Researcher: This site includes a tryptophan, on a strand of Tn7 transposition protein A from Bacillales. The target sequence is MAKRKRNNSTEEKIDKWIKEGRGQGEGGDYKPWLRVQDVASHGYATRDKGWKTGRIHHFLSDLELNYLYTLDWSSYVVDIREQYPLLPLEKTIAIADEIGVNHPKEDGSHGPYKVITSDFYIICKTEKGEKVCVRTIKPVDNLNVRELEKFDIEKRYFEDIGITDWKLVIDQELPNNFIKNMKWIYDCKYLDNRPNINLQLVNSISPVLYKVIKMESIGLSTLALQYDEKMGLENGTCLFIIKYLLANKIWKTNMNEVINPSMPLQIEDIELQVNKLLG

The starting minibinder, 71 residues long, is MLKKLSPEEYRKLFREALDEGDPEELAILGFLLGFGSPSLAKGLTEEEIKEAKKIAEEVFEEYKREKRAER

Modelled complex:
């Protein structure tokens, strides 16, 4: 087998990945720099399409996945690009030299320089158009001085290209009840993978379930199973429809309190809109 | 959570975070260096946050100079 210089092999890998389109594209066409299969440890690909991007996301930790749930719920978020590369590599190397910190390398201090990635490169809506937000997510117990040095490189890289909304987010800041609820409804956003459940069925059943939930004090799981049987539906159909209505914000509940399926579901009254006259 | 401290108390906190590596103190320093979520700054004025940030930046620059000099 032919020997390759370590620096040449790294530059060849970077060129290959750029040619593959990594770190490029928007929305459903974006390709992250690092994918689950590229790392030796605890990477996570989502099982379900992201709500904003319509694609499978790739994360290196559970904490990043938990943060994704908050972004997917937000009405301000338009696009989410995980594992975003700071290119060209020469620029972050120059920044590291300028601020007096060691740039990350493969294999610790002896390997070639490696491309730094940001956890989240986020496109948000504002009154004046679209704005970029960058977020780095870390468990507080994993912070050390070396991580702060790497964050300094990252922050300055984005400042140089006009992106000033860069922030560190720690696990203690995440809304745990909200995230638990998002995990519970996340795979119920879309109908296209449920051949026995279409929008016509949802629309026909939704008013019946709404009435019962508002009038009865019955545990959510029990109520859903009772109406599956009553309407001759496959078990789990009514519960899926309820979760679908919550995921699409058709029914509104307090997402900051854990939804306990053994308890009655509390939903807000649905107001009738007279906005037909505006159309 | 960021708390209102005197300038000398902030310098001590940030220096201890850098020297000893305490994760919670490093979290505070890291937020000030990049300014984290508004919820972490709840109860502080914009001016108080700016002053804490200035001190955090000064302490971090001093730390980096010391590390460079040790080489």
């Amino acid at each position: 087998m032919a020997k390759r210089k370590r620096n040449n092999s790294t530059e060849e890998k970077i060129d290959k990945w750029i040619k593959e389109g990594r770190g490029q594209g928007e929305g459903g066409d974006y390709k992250p720099w690092l994918r689950v299969q590229d790392v030796a440890s605890h990477g996570y690909a989502t099982r379900d399409k992201g709500w904003k991007t319509g694609r499978i996301h790739h994360f290196l930790s559970d904490l990043e996945l938990n943060y994704l749930y908050t972004l997917d719920w937000s009405s301000y978020v338009v696009d989410i690009r995980e594992q975003y590369p700071l290119l060209p590599l020469e620029k972050t190397i120059a920044i590291a030299d300028e601020i007096g910190v060691n740039h990350p390398k493969e294999d610790g201090s002896h390997g070639p320089y490696k491309v730094i990635t940001s956890d989240f490169y986020i496109i948000c809506k504002t009154e004046k158009g679209e704005k970029v937000c960058v977020r780095t997510i870390k468990p507080v117990d994993n912070l050390n001085v070396r991580e702060l040095e790497k964050f300094d490189i990252e922050k300055r890289y984005f400042e140089d290209i006009g992106i000033t909304d860069w922030k560190l987010v720690i696990d203690q800041e995440l809304p745990n009840n909200f995230i638990k609820n998002m995990k519970w409804i996340y795979d119920c956003k879309y109908l296209d993978n449920r051949p026995n459940i279409n929008l016509q069925l949802v629309n026909s059943i939704s008013p019946v379930l709404y009435k019962v939930i508002k009038m009865e004090s019955i545990g959510l799981s029990t109520l859903a199973l009772q109406y599956d049987e009553k309407m001759g539906l496959e078990n789990g159909t009514c519960l899926f429809i309820i979760k679908y209505l919550l995921a699409n914000k058709i029914w509104k509940t307090n997402m900051n309190e854990v939804i306990n399926p053994s308890m009655p579901l509390q939903i807000e009254d649905i107001e009738l809109q007279v906005n037909k006259l505006l159309g | 959570m960021l708390k209102k401290l005197s300038p000398e108390e902030y310098r001590k906190l940030f220096r201890e975070a850098l020297d000893e590596g305490d994760p919670e103190e490093l979290a505070i320093l890291g937020f000030l260096l990049g300014f984290g979520s508004p919820s972490l700054a709840k109860g502080l004025t914009e001016e108080e946050i700016k002053e804490a940030k200035k001190i955090a930046e000064e302490v971090f620059e001093e730390y980096k100079r010391e590390k460079r000099a040790e080489r």

Modeller: That is the target's Trp166. All the structures and outcomes here are computed, with no experiment behind them.

Researcher: What does E24M+F35I do to the binder?

Modeller: Predicted binding is weaker. Originally, the binder's Glu24 hydrogen-bonds to the target's Gln172, and its Phe35 grazes Trp166 and Lys167. Methionine may be a poor substitute in that bond, but the variant has no reliable pose to explain the loss.

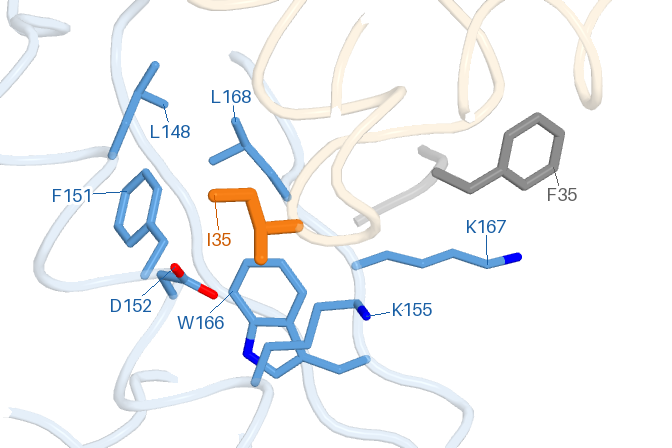
F35I overlaid on the earlier pose near Trp166 and Lys167, with the old side chain gray, the new one orange and target residues blue. The close-ups each come from a single predicted structure, whose polar contacts are dashed; the description keeps to bonds found in a majority of the models.

Researcher: And G34F?

Modeller: It is predicted to bind better and becomes the running best. Gly34, in the binder's second helix, only brushes the target's Lys155 and Trp166. Phe34 packs against both, plus Leu148, Phe151 and Asp152, and forms a backbone-to-backbone hydrogen bond with Leu168. The ring probably fills a largely hydrophobic space that glycine leaves empty.

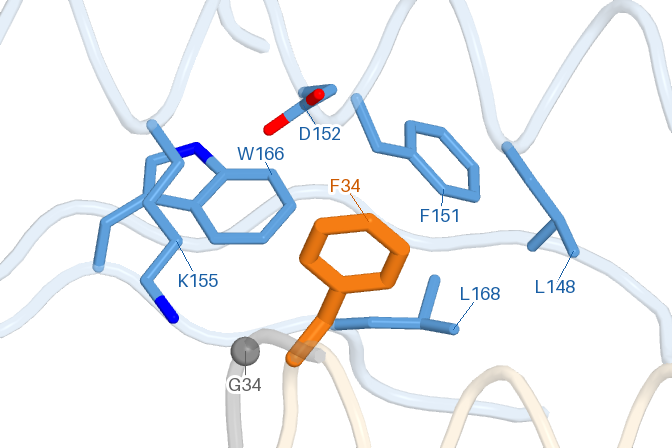
G34F with the target's Leu148, Phe151, Trp166 and Leu168.

Researcher: What about adding G30A+F35M?

Modeller: Computed binding goes up sharply, so both carry forward. In the binder's loop, Phe35 rests on the target's Lys167, whereas Met35 lies against Leu168, Ile170 and Glu173. Its flexible chain may fit that surface better. Ala30, in the second helix, keeps glycine's light touch on the target's Leu148 and Leu168 and also reaches Leu143. Neither edit can claim the gain alone.

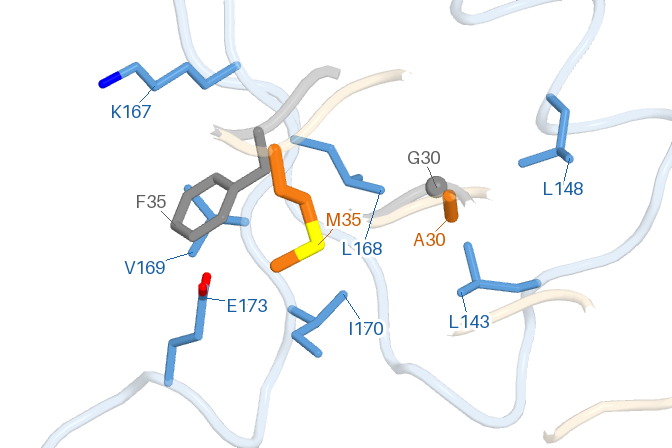
G30A+F35M with the target's Leu143, Leu148, Leu168, Ile170 and Glu173.

Researcher: How does L18G+E61D fare?

Modeller: It is expected to be a much weaker binder. In the running best, first-helix Leu18 packs on the target's Val145, and third-helix Glu61 pairs with Arg156 while sitting near the like-charged Asp152. Glycine removes a hydrophobic side chain and aspartate shortens an acidic one, though without a trustworthy pose the cause stays open.

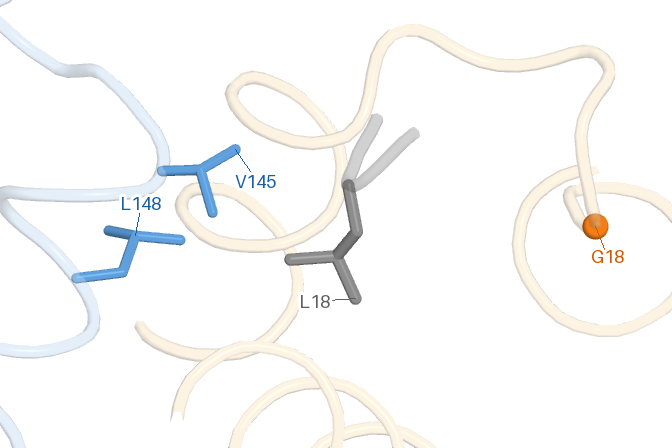
L18G overlaid on the earlier pose beside the target's Val145 and Leu148.

Researcher: And L26I+K42P?

Modeller: Predicted binding is far stronger, making this the running best. The binder's Leu26, in the second helix, packs on the target's Asn144 and Val145. Ile26 adds Leu143, perhaps because its branching fits better, and the binder's Tyr63 gains packing and a hydrogen bond with Glu149. Neither lysine nor proline at loop position 42 holds a target contact, but proline could help by stiffening the loop.

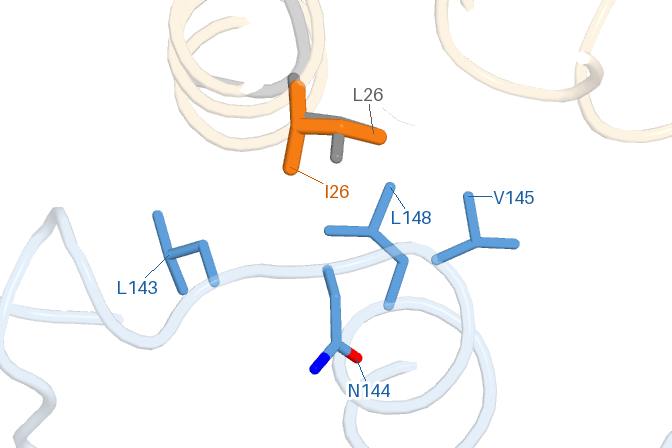
L26I with the target's Leu143, Asn144, Val145 and Leu148.

Researcher: What does R65K do?

Modeller: Computed binding is essentially unchanged, so Arg65 stays. Both side chains are positive, and neither engages the target steadily from this spot in the third helix. The binder's Tyr63 stops packing on Glu149, at no evident cost.

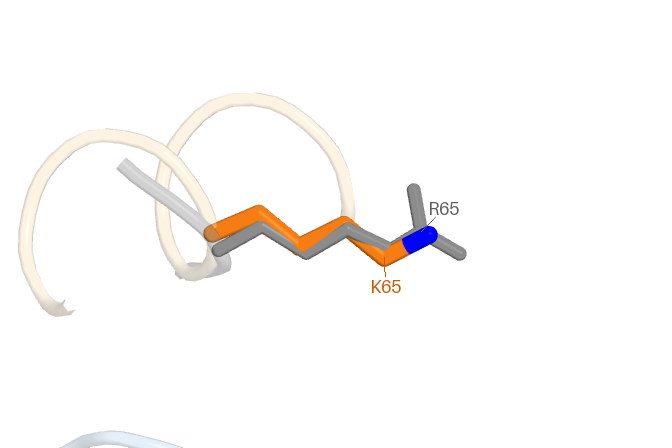
R65K, with no target residue close enough to draw.

Researcher: What about A30L+L40I?

Modeller: The pair is predicted to weaken binding greatly. Leu30 presses on the target's Leu143, Leu148 and Leu168, which alanine only skims, and on Phe151. However, the binder's Leu29 loses Leu148, and its Phe34 loses both packing and the backbone bond with Leu168. The larger residue may wedge its neighbours away. In the loop, Ile40 also gives up leucine's faint contact with the target's Gln172, so the blame is uncertain.

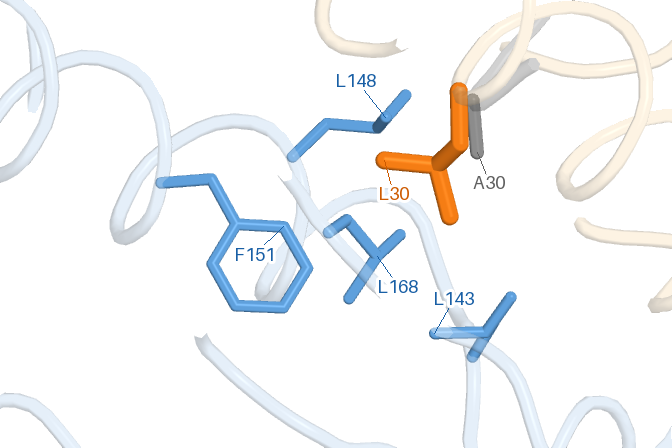
A30L with the target's Leu143, Leu148, Phe151 and Leu168.

Researcher: And L18D+K64A?

Modeller: Computed binding goes down steeply. Aspartate puts a charge where the binder's Leu18 meets hydrophobic Val145. Alanine removes third-helix Lys64's means of packing on the target's Val101 and forming a salt bridge with Asp152. Either could hurt, but no dependable pose emerges.

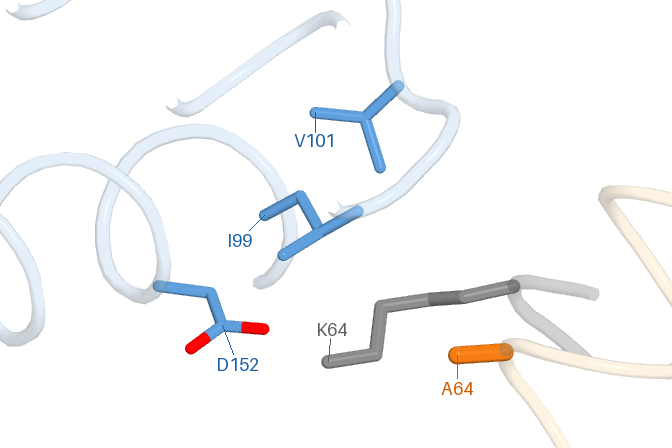
K64A with the target's Ile99, Val101 and Asp152.

Researcher: How about I26L+S37V?

Modeller: It is predicted to bind worse. Loop residue Val37 packs on the target's Glu173, which serine only brushes, but Leu26 loses Leu143. The binder's Tyr63 and Lys67 also let go of Glu149. This fits a preference for isoleucine at 26, although the valine may contribute.

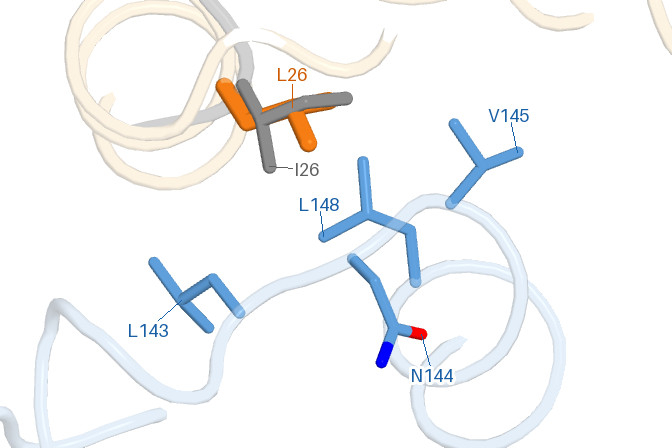
I26L with the target's Leu143, Asn144 and Val145.

Researcher: And S37E+L40A?

Modeller: Predicted binding stays about level, and the running best stands. The binder's Ser37 and Leu40 give up marginal contacts with Glu173 and Gln172, while its Arg71 gains a hydrogen bond to the target's Val101 backbone. These loop side chains seem to contribute little.

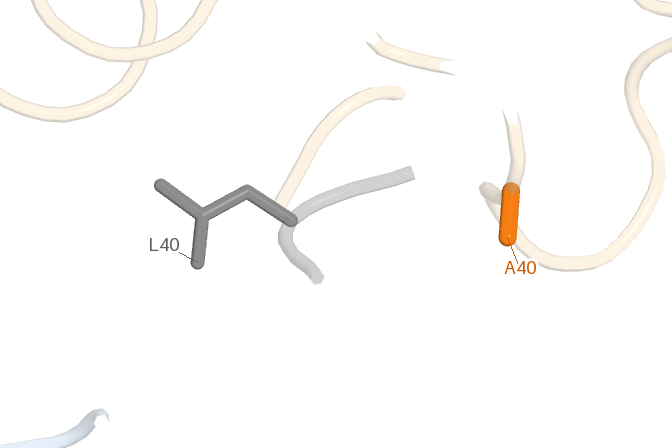
L40A, with the old binder overlaid on the new pose and no target residue close enough to draw.

Researcher: What happens with F34L+R71K?

Modeller: Predicted binding is much weaker. Leu34 keeps the target's Phe151, Trp166 and Leu168 but loses Leu148, Asp152 and Lys155. At the binder's tip, Lys71 hydrogen-bonds to the target's Asn102, which arginine only grazes, evidently without compensating.

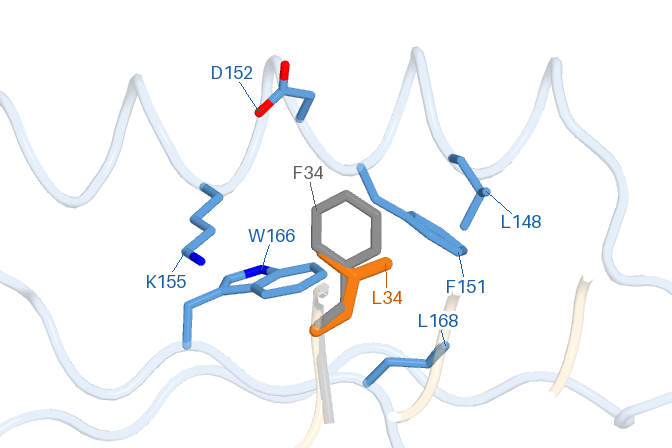
F34L, from F34L+R71K, with the target's Leu148, Phe151, Asp152 and Lys155.

Researcher: And F34L alone?

Modeller: It too is predicted to bind far worse, so this edit suffices for a large loss. The backbone bond to the target's Leu168 survives, but packing shrinks to Phe151 and Trp166. Leucine is hydrophobic, yet apparently lacks the ring's reach and flat face.

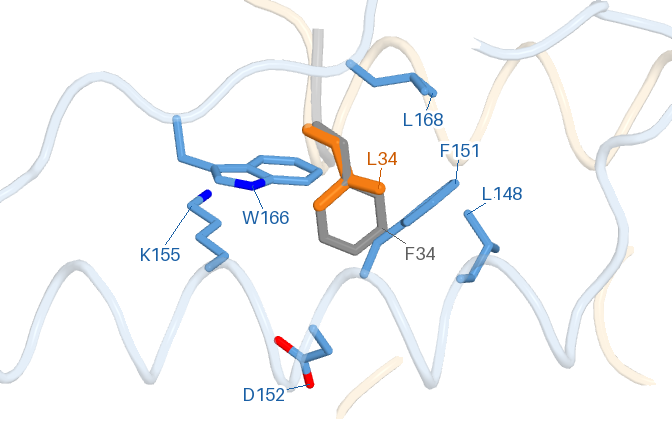
F34L with the target's Phe151, Trp166 and Leu168.

Researcher: What about M35Y+K64W?

Modeller: Computed binding drops substantially. Tyr35 only skims the target's Lys167, Leu168 and Glu173, losing methionine's packing, including that on Ile170. Trp64 hydrogen-bonds to the target's Asp152 but lacks lysine's salt bridge and its contact with Val101. Either ring could be responsible.

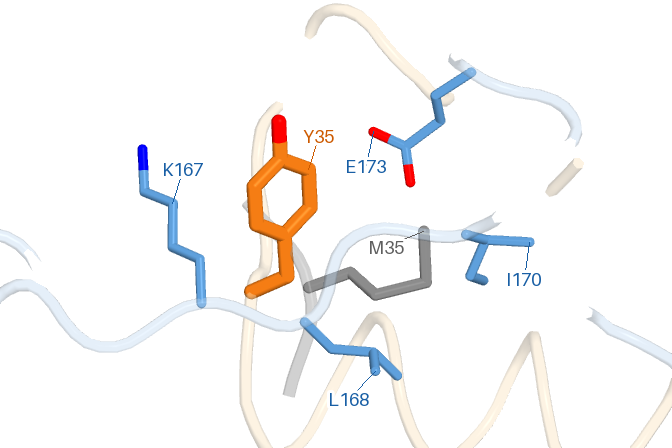
M35Y with the target's Lys167, Leu168, Ile170 and Glu173.

Researcher: And L33A+S37T?

Modeller: This variant is expected to be a far weaker binder. Second-helix Leu33 has a backbone hydrogen bond to the target's Lys155, which Ala33 hardly touches, and Thr37 loses serine's slight contact with Glu173. The binder's Phe34 stops packing on Leu168, and its Tyr63 leaves Glu149. Alanine has the same backbone, so leucine's side chain may help position the helix, though its effect is not isolated.

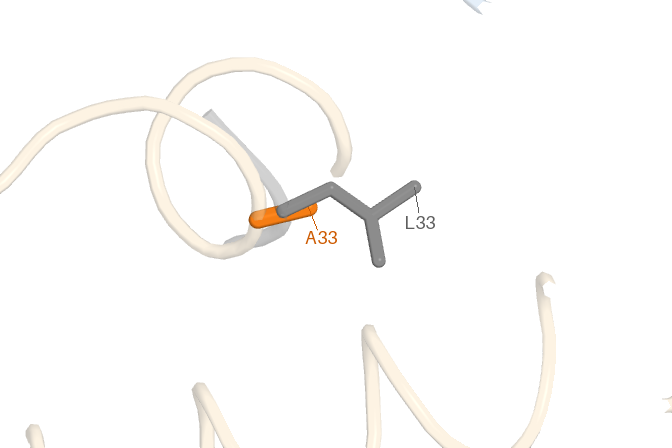
L33A, with no target residue close enough to draw.

Researcher: How does L18Q+K67H do?

Modeller: It is predicted to weaken binding severely. Polar glutamine replaces the leucine against the target's Val145, and mostly neutral histidine replaces the third-helix lysine that pairs with Glu149. The pose is too uncertain to distinguish these explanations.

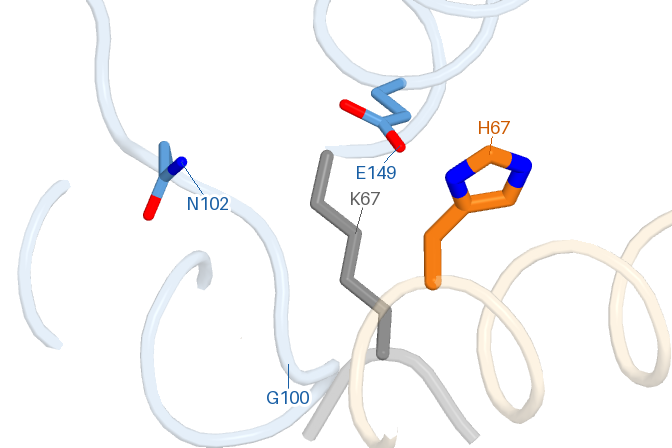
K67H with the target's Gly100, Asn102 and Glu149.

Researcher: And F34Y?

Modeller: Predicted binding is about the same, so Phe34 stays. Tyr34 preserves the ring's packing and the backbone bond with the target's Leu168, and adds hydrogen bonding to the backbone of Leu148 and Asp152. The cost of burying a hydroxyl may offset that gain.

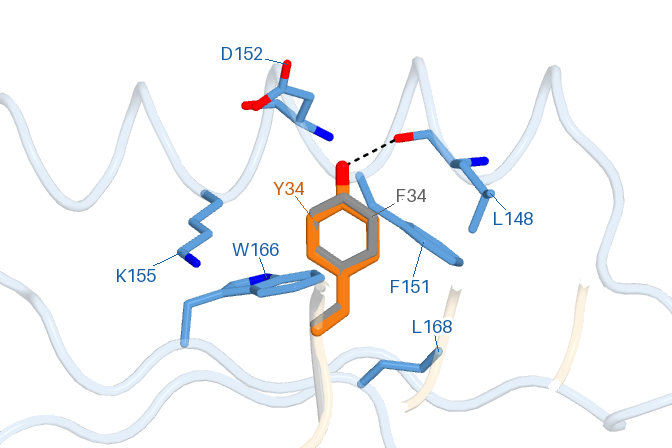
F34Y with the target's Leu148, Phe151, Asp152 and Trp166.

Researcher: Which design is best overall?

Modeller: The one carrying L26I+G30A+G34F+F35M+K42P, predicted to bind far better than the start, with a confidently modelled interface. Its sequence is MLKKLSPEEYRKLFREALDEGDPEEIAILAFLLFMGSPSLAPGLTEEEIKEAKKIAEEVFEEYKREKRAER

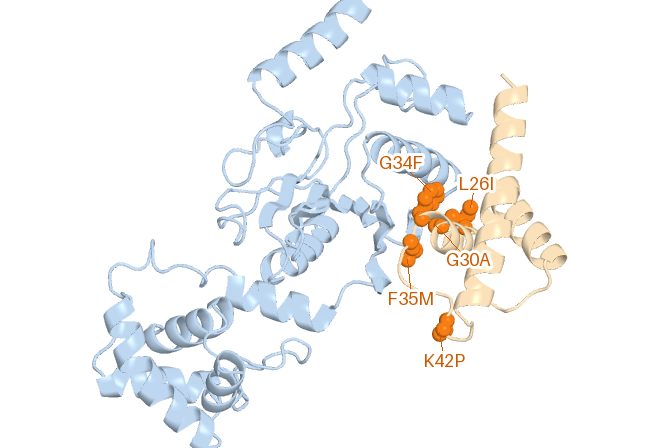
The final complex, with the target pale blue, the binder pale orange and side chains that differ from the start as orange spheres.

Researcher: What does this target want from a binder?

Modeller: Most clearly, the predictions favor phenylalanine or tyrosine at binder position 34, against the target's Leu148, Phe151 and Trp166. Leucine or glycine there fares worse.

The remaining preferences come from paired edits and are less certain. They favor a small residue at 30, flexible methionine at 35 against Leu168 and Ile170, isoleucine at 26 reaching Leu143, and leucine at 18 and 33. Lysines at 64 and 67 suit the target's acidic Asp152 and Glu149, with Tyr63 also bonding to Glu149. Pro42 is kept, though its own contribution is unknown.

The predictions argue against bulk at 30, rings at 35, small or polar replacements for Leu18, and removing those salt bridges, even when an edit adds contacts of its own.